An aspartate on a helix of the target, a GrdX family protein from Bacillota, lay beneath CDR-H3 of the starting antibody Fv. It brought a negative charge into a site otherwise marked by nearby leucine, tyrosine and histidine side chains.

The target sequence was: MYGEFFILSNNPAIIANYNKVEAVNGDLLAVLNTARDYIHLGHKLLTHPLVGSVKPNETPYKSVIVCKEITGLDHESLSVIEGSLKVAKKMLEERPLPEWNERIKQDFQVIDQSLLDSALKSLSVY

The starting Fv was: VH: QVQLVQSGAEVKKPGASVKVSCKASGYTKTNKFSHWVRQAPGQGLEWMGTIIIFIDAANYAQKFQGRVSMTRDTSTSTVYMELSSLRYEDTAVYYCARTERYYTSSGDFISIINLLYWGQGTLVTVSS VL: QSVLTQPASVSGSPGQSITISCTGTSSDILLSGGASWYQQHPGKAPKLMIYEVSKRLSGVSSRFSGSKSGNTASLTISGLQAEDEADYYCFSIDDNGLLVFGGGTKLTVL

Backbone model:
């Protein structure tokens, strides 16, 4: 039911193993800002960027899904991404991202992948 | 530093098509969007469309819908704008423009809707 | 049809301040990406000066400042100099997610 989509991600596990991924060079805020750029150009945001119990000042990784079709400025998507950027910036100002070791980074990569897979499954039901 | 080099001036007849190229040089791995803007002699700037390079799709200004096609060749870092069914009023300088992320001293992103780098322009003259 | 309206021309004397307005037909035109301003001298490509309403691009003189009130963005040039004589364009996103330039303002320094 949804048209074609693509994934915006800074997560190495997603970039290496999934199709239709735009690799975002940078941090979680870079992923959110990239999503906002696409929303500005008329793409609909298909996932909420700040879902689950994983906080933007704990995880270094984020994956979001946007609709490939350009359908005009979606104000709901814009509201969601602006709110997500505001929350993420505030939390990172309050407590910067810890310097995680590689094992913990890999755990966050797996968590992000699990959230993405759940979102992809939800989109396929429609 | 990104530099955009466009193809040379062209003279076309009404009803023909023109294809302008824009090649990026310099190192930018984050440049995912390219814009096209034109300017008729003595007139203002007119946004024509934006190509999203990753998905090879474009968002066109309503005025040009149906006559404009924007494409890319990622192997050569080149984007193209083709305008068909040319009219005398299509005589203009055609610019490509791109942005590059991370241009503030604080490390903040500059949005891709801002046209930071511009090509030198390509004059297209439509005359019989 | 979303249009950014600018005055066709403005003029000022060296040392004065001038303001160029850019008014959208909807407050949504000046969205979170904000208005931007371009300077164009004759025969040259436009140059980005101000983005996100009020942020100056690196290398742009502090004589240039931007602001917004409602659906009107403003570019102010203080301490006017001869080299400021150029065309100025505002730029933003319309209600349909399409990018749009204002009609342009010719600044004459007398």
């Amino acid at each position: 039911m949804y048209g074609e989509f693509f994934i915006l991600s800074n997560n190495p596990a997603i970039i290496a193993n999934y199709n239709k991924v735009e690799a975002v060079n940078g941090d979680l805020l870079a992923v959110l800002n990239t999503a906002r750029d696409y929303i500005h150009l008329g793409h609909k945001l298909l996932t909420h960027p700040l879902v689950g119990s994983v906080k933007p000042n704990e995880t270094p990784y984020k994956s979001v899904i946007v609709c490939k079709e350009i359908t005009g400025l979606d104000h709901e998507s814009l509201s969601v991404i602006e709110g997500s950027l505001k929350v993420a910036k505030k939390m990172l100002e309050e407590r910067p991202l810890p310097e995680w070791n590689e094992r913990i980074k890999q755990d966050f990569q797996v968590i992000d992948q699990s959230l993405l897979d759940s979102a992809l499954k939800s989109l396929s039901v429609y | 530093q990104v530099q955009l080099v466009q193809s040379g001036a062209e003279v076309k007849k009404p009803g023909a098509s023109v294809k302008v190229s824009c090649k990026a040089s310099g190192y930018t791995k984050t440049n995912k969007f390219s814009h096209w803007v034109r300017q008729a002699p003595g007139q203002g700037l007119e946004w024509m469309g934006t190509i999203i390079i990753f998905i090879d799709a474009a968002n066109y200004a309503q005025k040009f819908q149906g006559r404009v096609s924007m494409t890319r060749d990622t192997s050569t870092s080149t984007v193209y704008m083709e305008l068909s069914s040319l009219r005398y009023e299509d005589t203009a300088v055609y610019y490509c423009a791109r942005t590059e992320r991370y241009y503030t001293s604080s490390g903040d992103f500059i949005s891709i809707i801002n046209l930071l780098y511009w090509g030198q322009g390509t004059l297209v003259t439509v005359s019989s | 049809q979303s249009v950014l309206t600018q005055p066709a021309s403005v003029s000022g004397s060296p040392g004065q301040s001038i303001t160029i307005s850019c008014t959208g037909t909807s407050s949504d035109i000046l969205l979170s990406g904000g208005a931007s301003w371009y300077q164009q001298h004759p025969g040259k490509a436009p140059k980005l000066m101000i983005y996100e309403v009020s942020k100056r691009l690196s290398g742009v003189s502090s004589r240039f400042s931007g602001s917004k009130s409602g659906n009107t963005a403003s570019l102010t040039i203080s301490g006017l100099q001869a080299e400021d004589e150029a065309d100025y364009y505002c730029f933003s996103i319309d209600d349909n997610g399409l990018l749009v330039f204002g009609g342009g303002t010719k600044l004459t320094v007398l």

Every structure and every change in binding described here came from computation, and none was measured. Binder residues carry H: or L: for the heavy or light chain and are numbered sequentially along it, without an antibody numbering scheme. Target residues have no prefix.

The aspartate was Asp37, which initially formed a salt bridge with H:Arg101 and a hydrogen bond with H:Ser111. H:Phe33 and H:Ile52 covered Tyr38 and Leu41, while H:Phe54 lay across Phe6, Lys20, Val21 and Glu22. Each trial was made on, and compared with, the best design so far, called the template.

The first trial, H:I112V, brought a predicted gain in complex formation. Isoleucine at this CDR-H3 position had rested against Asp37 and Leu41. Valine kept that contact and added a backbone hydrogen bond to Asp37, while H:Tyr102 reached Ala30 and H:Ile113 reached His40. Valine is also branched and hydrophobic but is a carbon shorter, which may have let the loop settle closer to the helix. The swap entered the template.

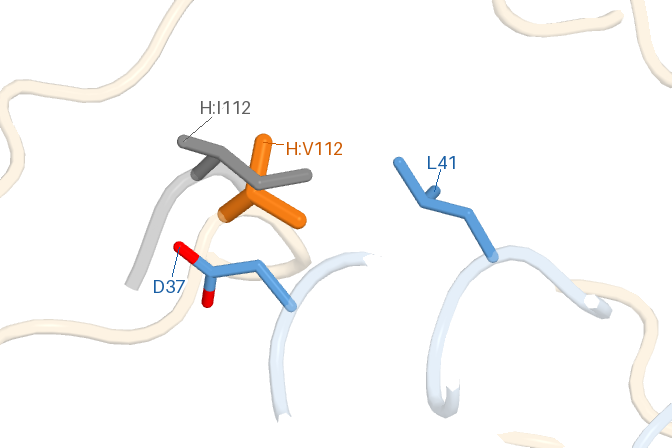
H:I112V beside Asp37 and Leu41, with the old side chain gray, the new one orange and target residues blue. These views use one predicted model apiece and draw its polar contacts as dashes; the description keeps to bonds found in a majority of the models.

With H:F109W, the Fv was predicted to become a much tighter partner. The CDR-H3 phenylalanine had lain over Leu29, Ala30 and Asn33. Tryptophan stayed on Ala30 and Asn33 and formed a hydrogen bond to Asp37. Its indole offers both a broad face and an NH donor, a plausible match for a helix surface ending in a carboxylate. H:Tyr103 also took up Leu29 and bonded to Asp27, although H:Thr50, H:Ile52 and H:Tyr102 gave up contacts with Leu41, His43 and Ala30, respectively. The tryptophan was carried forward.

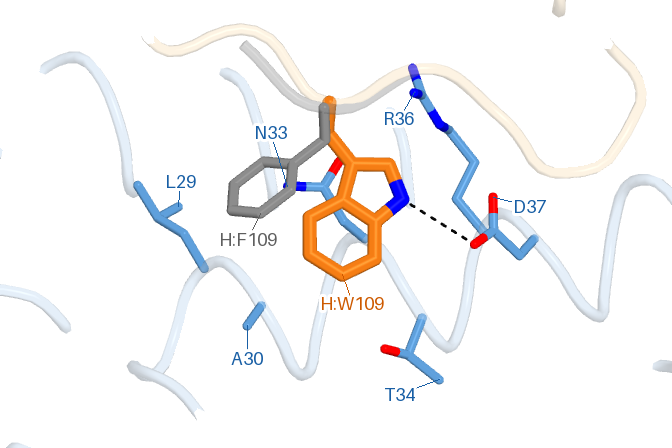
H:F109W with Leu29, Ala30, Asn33, Arg36 and Asp37.

H:I55N, in CDR-H2, weakened computed binding. Isoleucine had touched both Phe6 and Lys68, whereas asparagine held only Lys68. H:Tyr103 also eased away from Asp27, and renewed contacts with Leu41 and His43 did not compensate. A polar amide was probably a poor substitute for hydrocarbon beside the ring of Phe6. The template kept isoleucine.

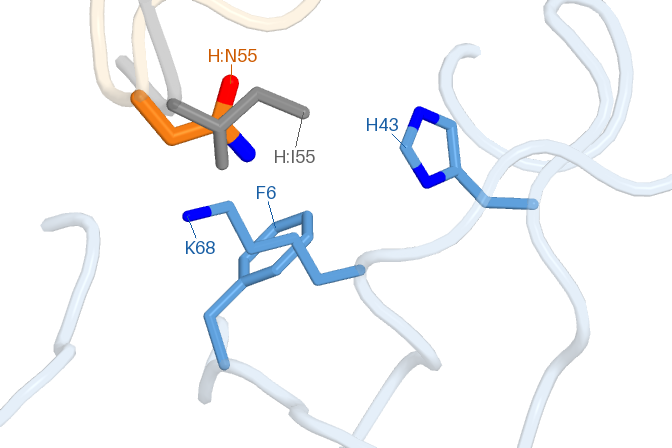
H:I55N near Phe6, His43 and Lys68.

The model indicated that H:I113S greatly weakened the interface. Isoleucine in CDR-H3 had leaned on His40, but serine found no lasting partner on the target. The H:Ser111 hydrogen bond to His40, the H:Arg101 salt bridge to Asp37 and the contact of L:Asp28 with His75 also disappeared, despite some gains around Asp37 and Leu41. This spread of losses suggested that the hydrophobic side chain both covered the histidine and braced the loop. The swap was discarded.

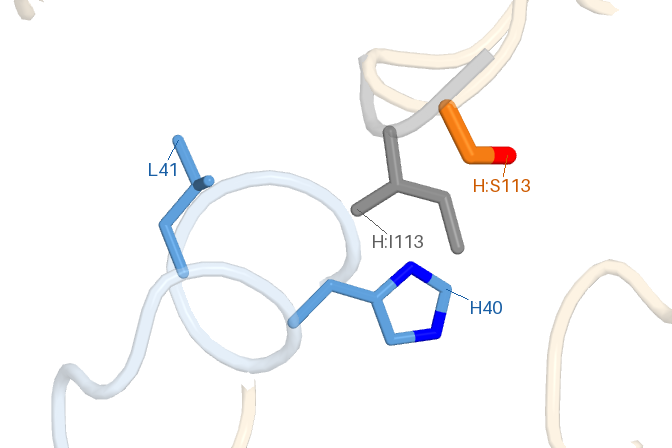
H:I113S next to His40 and Leu41.

For L:G97A, the predicted consequence was a gain in binding. This CDR-L3 glycine had only grazed His40, Leu41, Gly72 and Leu73. Alanine made firm contact with Leu41 and Gly72, although L:Asp28 lost His75. The added methyl group probably filled a small gap between the target's helix and loop, and it may also have reduced backbone flexibility. Alanine joined H:Val112 and H:Trp109 in the template.

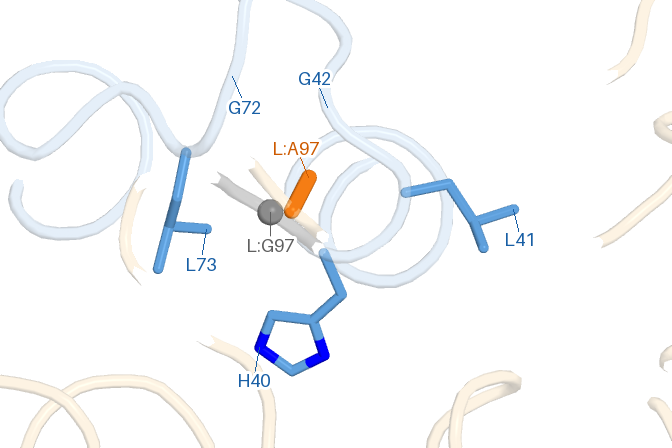
L:G97A among His40, Leu41, Gly42, Gly72 and Leu73.

Introducing H:T50D and L:S32N together was predicted to make the Fv a much looser partner. In CDR-H2, aspartate only brushed Leu41, as threonine had. In CDR-L1, asparagine preserved serine's contact with Leu73 and added a hydrogen bond to His75, while H:Ser111 bonded to Asp37. These contacts did not explain the loss. An uncompensated charge near Leu41 could have been costly, but the trial could not separate the swaps, and neither was kept.

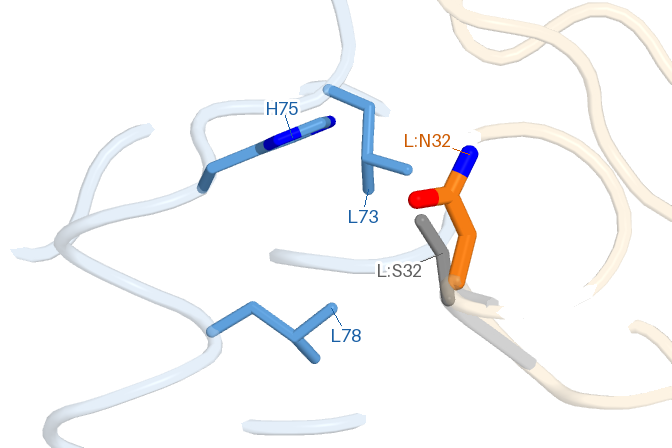
L:S32N, one of the paired swaps, with Leu73, His75 and Leu78.

H:S111F reduced the modelled strength of binding. Serine in CDR-H3 had hydrogen-bonded to His40, and phenylalanine instead spread over Asn33, Arg36 and His40. H:Phe33 gained contact with Asp37, but Arg36 lost its salt bridge with L:Glu52 and its hydrogen bond to the H:Trp109 backbone, and H:Tyr103 left Ala30. The ring appeared to buy surface contact by disrupting polar pairings, so serine stayed.

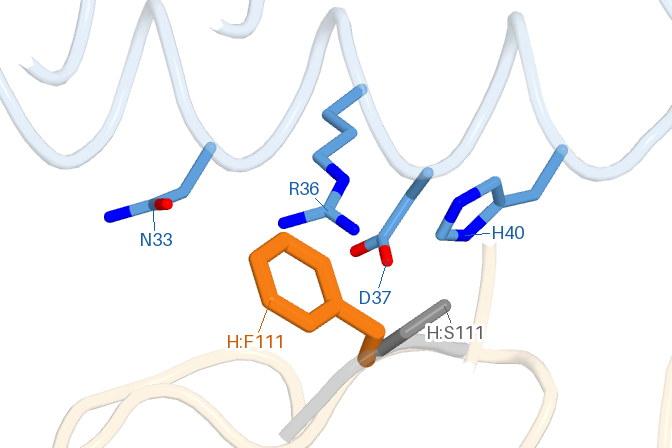
H:S111F alongside Asn33, Arg36, Asp37 and His40.

According to the model, L:S32W left the interface about as strong as before. Serine had touched Leu73, while tryptophan reached Leu78 instead. Exchanging one leucine for another apparently offered no net benefit, even with a much larger side chain. The template was unchanged.

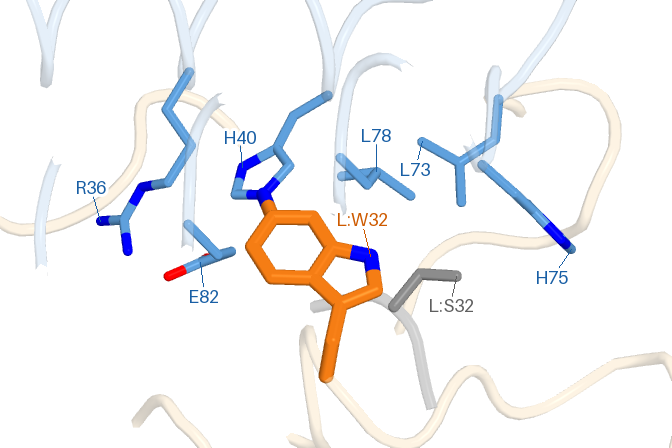
L:S32W with His40, Leu73, His75, Leu78 and Glu82.

L:N96T, in CDR-L3, led to a predicted loss in complex formation. Both asparagine and threonine merely skimmed Gly72 and Leu73, so the local contacts gave no explanation. Farther away, the H:Trp109 backbone lost its bond to Arg36. A branched threonine might have altered the shape of the loop, but that remained conjecture. Asparagine was retained.

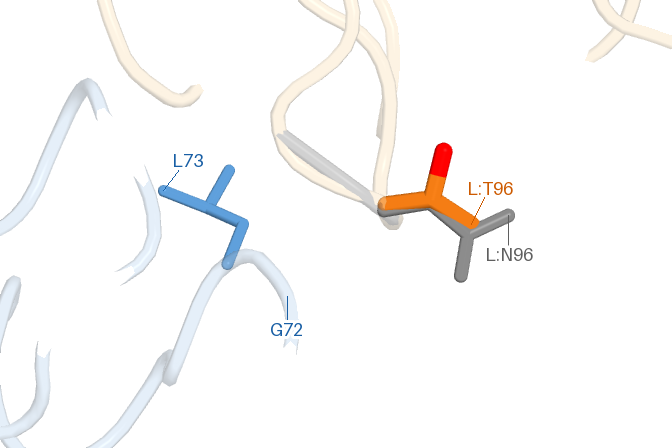
L:N96T beside Gly72 and Leu73.

Given H:S111D, the target was expected to hold the Fv more loosely. Aspartate preserved serine's hydrogen bond to His40 and added a salt bridge to Arg36, but it also placed a negative charge close to Asp37. The H:Trp109 backbone bond to Arg36 was lost, as was the contact of L:Ile93 with Leu73. Repulsion and disturbed neighbours probably outweighed the new bridge. Taken with the phenylalanine trial, this suggested a position suited to a small, neutral, polar residue, and serine remained.

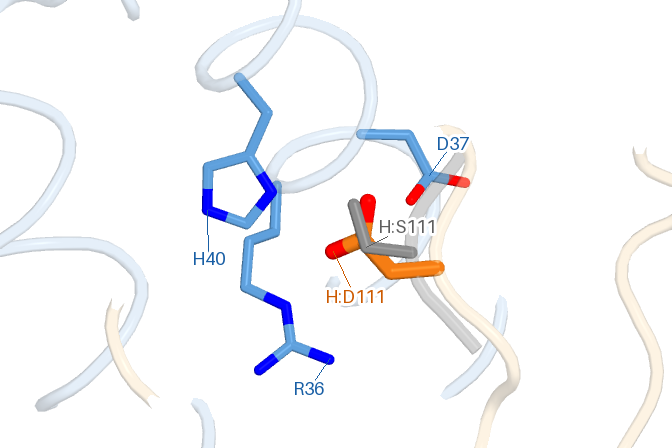
H:S111D with Arg36, Asp37 and His40.

L:S32F left computed binding essentially as it was. Phenylalanine extended serine's contact with Leu73 to include His75 and Leu78, but L:Ile93 lost its own contact with Leu73. As with tryptophan, the aromatic ring was accommodated without benefit, perhaps because it redistributed contact at the edge of the site. It was not adopted.

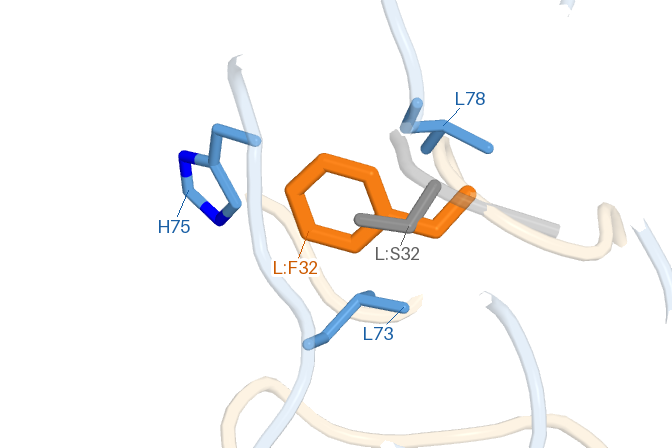
L:S32F against Leu73, His75 and Leu78.

The model found the interface about equally strong with L:G33L. This CDR-L1 glycine had hardly reached His40, whereas leucine met both His40 and Leu78. Again L:Ile93 came away from Leu73, which may have offset the added contact. The template kept glycine.

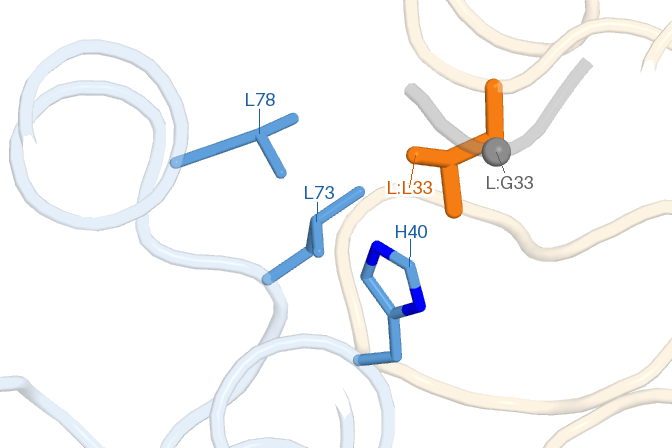
L:G33L near His40, Leu73 and Leu78.

H:I55L made no appreciable difference to predicted complex formation. Leucine touched Phe6 and Lys68 just as isoleucine had. Set beside the asparagine trial, this implied that hydrophobic character mattered more here than the exact branching. Isoleucine stayed in place.

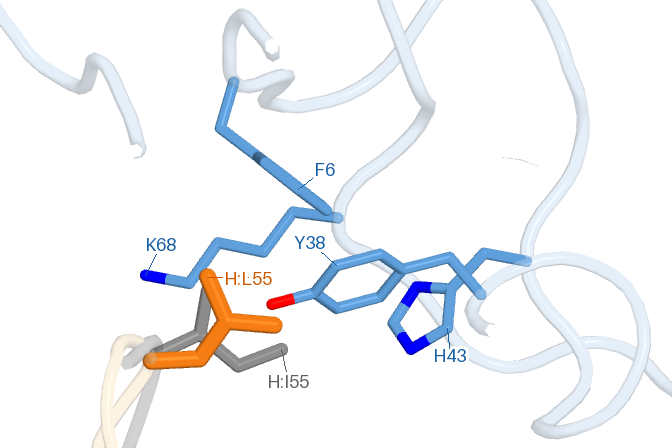
H:I55L with Phe6, Tyr38, His43 and Lys68.

With H:R101N and L:D95E together, the Fv was modelled as a tighter partner. In this template the CDR-H3 arginine made only glancing contact with Glu22, Thr34 and Asp37, and asparagine had no consistent target contact. In CDR-L3, glutamate preserved the bond between its backbone and that of Leu73 but lacked aspartate's hydrogen bond to His75. H:Phe33 gained Asp37, while H:Lys32 lost its packing against Glu22. The contacts did not readily account for the gain, and neither swap could be credited alone. Both were carried forward.

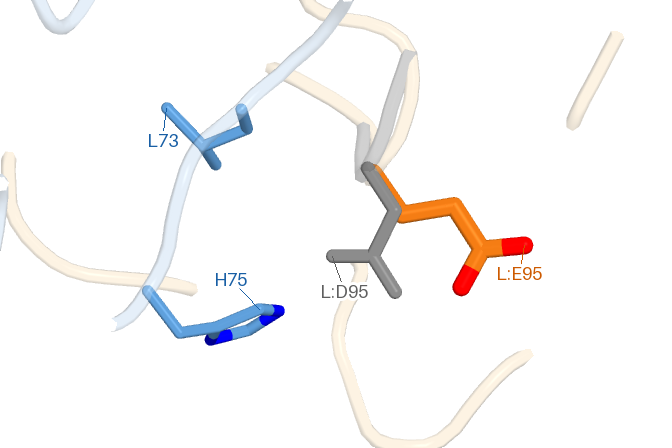
L:D95E, one of the paired swaps, with Leu73 and His75.

The best design overall combined H:R101N, H:F109W, H:I112V, L:D95E and L:G97A. It was predicted to bind far better than the starting Fv, and its interface was modelled with confidence.

Its sequence was: VH: QVQLVQSGAEVKKPGASVKVSCKASGYTKTNKFSHWVRQAPGQGLEWMGTIIIFIDAANYAQKFQGRVSMTRDTSTSTVYMELSSLRYEDTAVYYCARTENYYTSSGDWISVINLLYWGQGTLVTVSS VL: QSVLTQPASVSGSPGQSITISCTGTSSDILLSGGASWYQQHPGKAPKLMIYEVSKRLSGVSSRFSGSKSGNTASLTISGLQAEDEADYYCFSIDENALLVFGGGTKLTVL

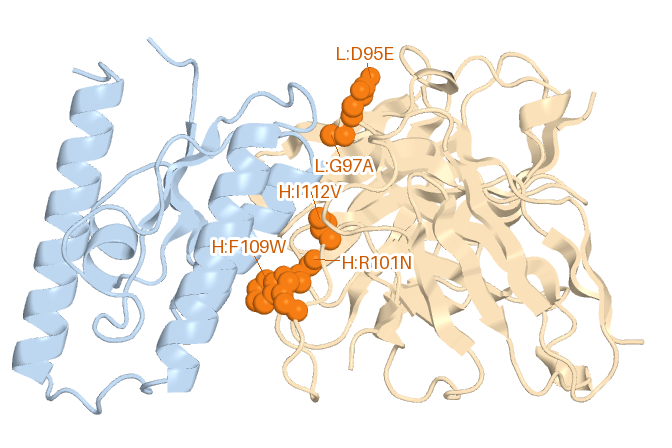
The whole final complex, with the target pale blue, the binder pale orange and side chains that differ from the start shown as orange spheres.

The predictions favored a binder that followed the helix from Leu29 to Leu41 closely. Asp37 suited neutral hydrogen-bond donors, supplied by tryptophan at H:109 and the backbone of a compact valine at H:112. His40 was best served by hydrophobic bulk at H:113 and a small hydroxyl side chain at H:111, while alanine at L:97 fitted between Leu41 and Gly72. Phe6 favored a branched hydrocarbon at H:55. Around these positions, the final model retained H:Phe33 and H:Ile52 over Tyr38 and Leu41, H:Phe54 over the neighbouring strands, H:Tyr103 at Asp27 and L:Glu52 opposite Arg36, although no swap tested them.

The predictions disfavored small polar replacements at H:55 and H:113, an aromatic ring or negative charge at H:111, threonine at L:96, and the pairing of H:Asp50 with L:Asn32. Extra bulk at L:32 or L:33 was tolerated without reward. What they favored was close hydrophobic packing that left the hydrogen bonds around Arg36, Asp37 and His40 room to form.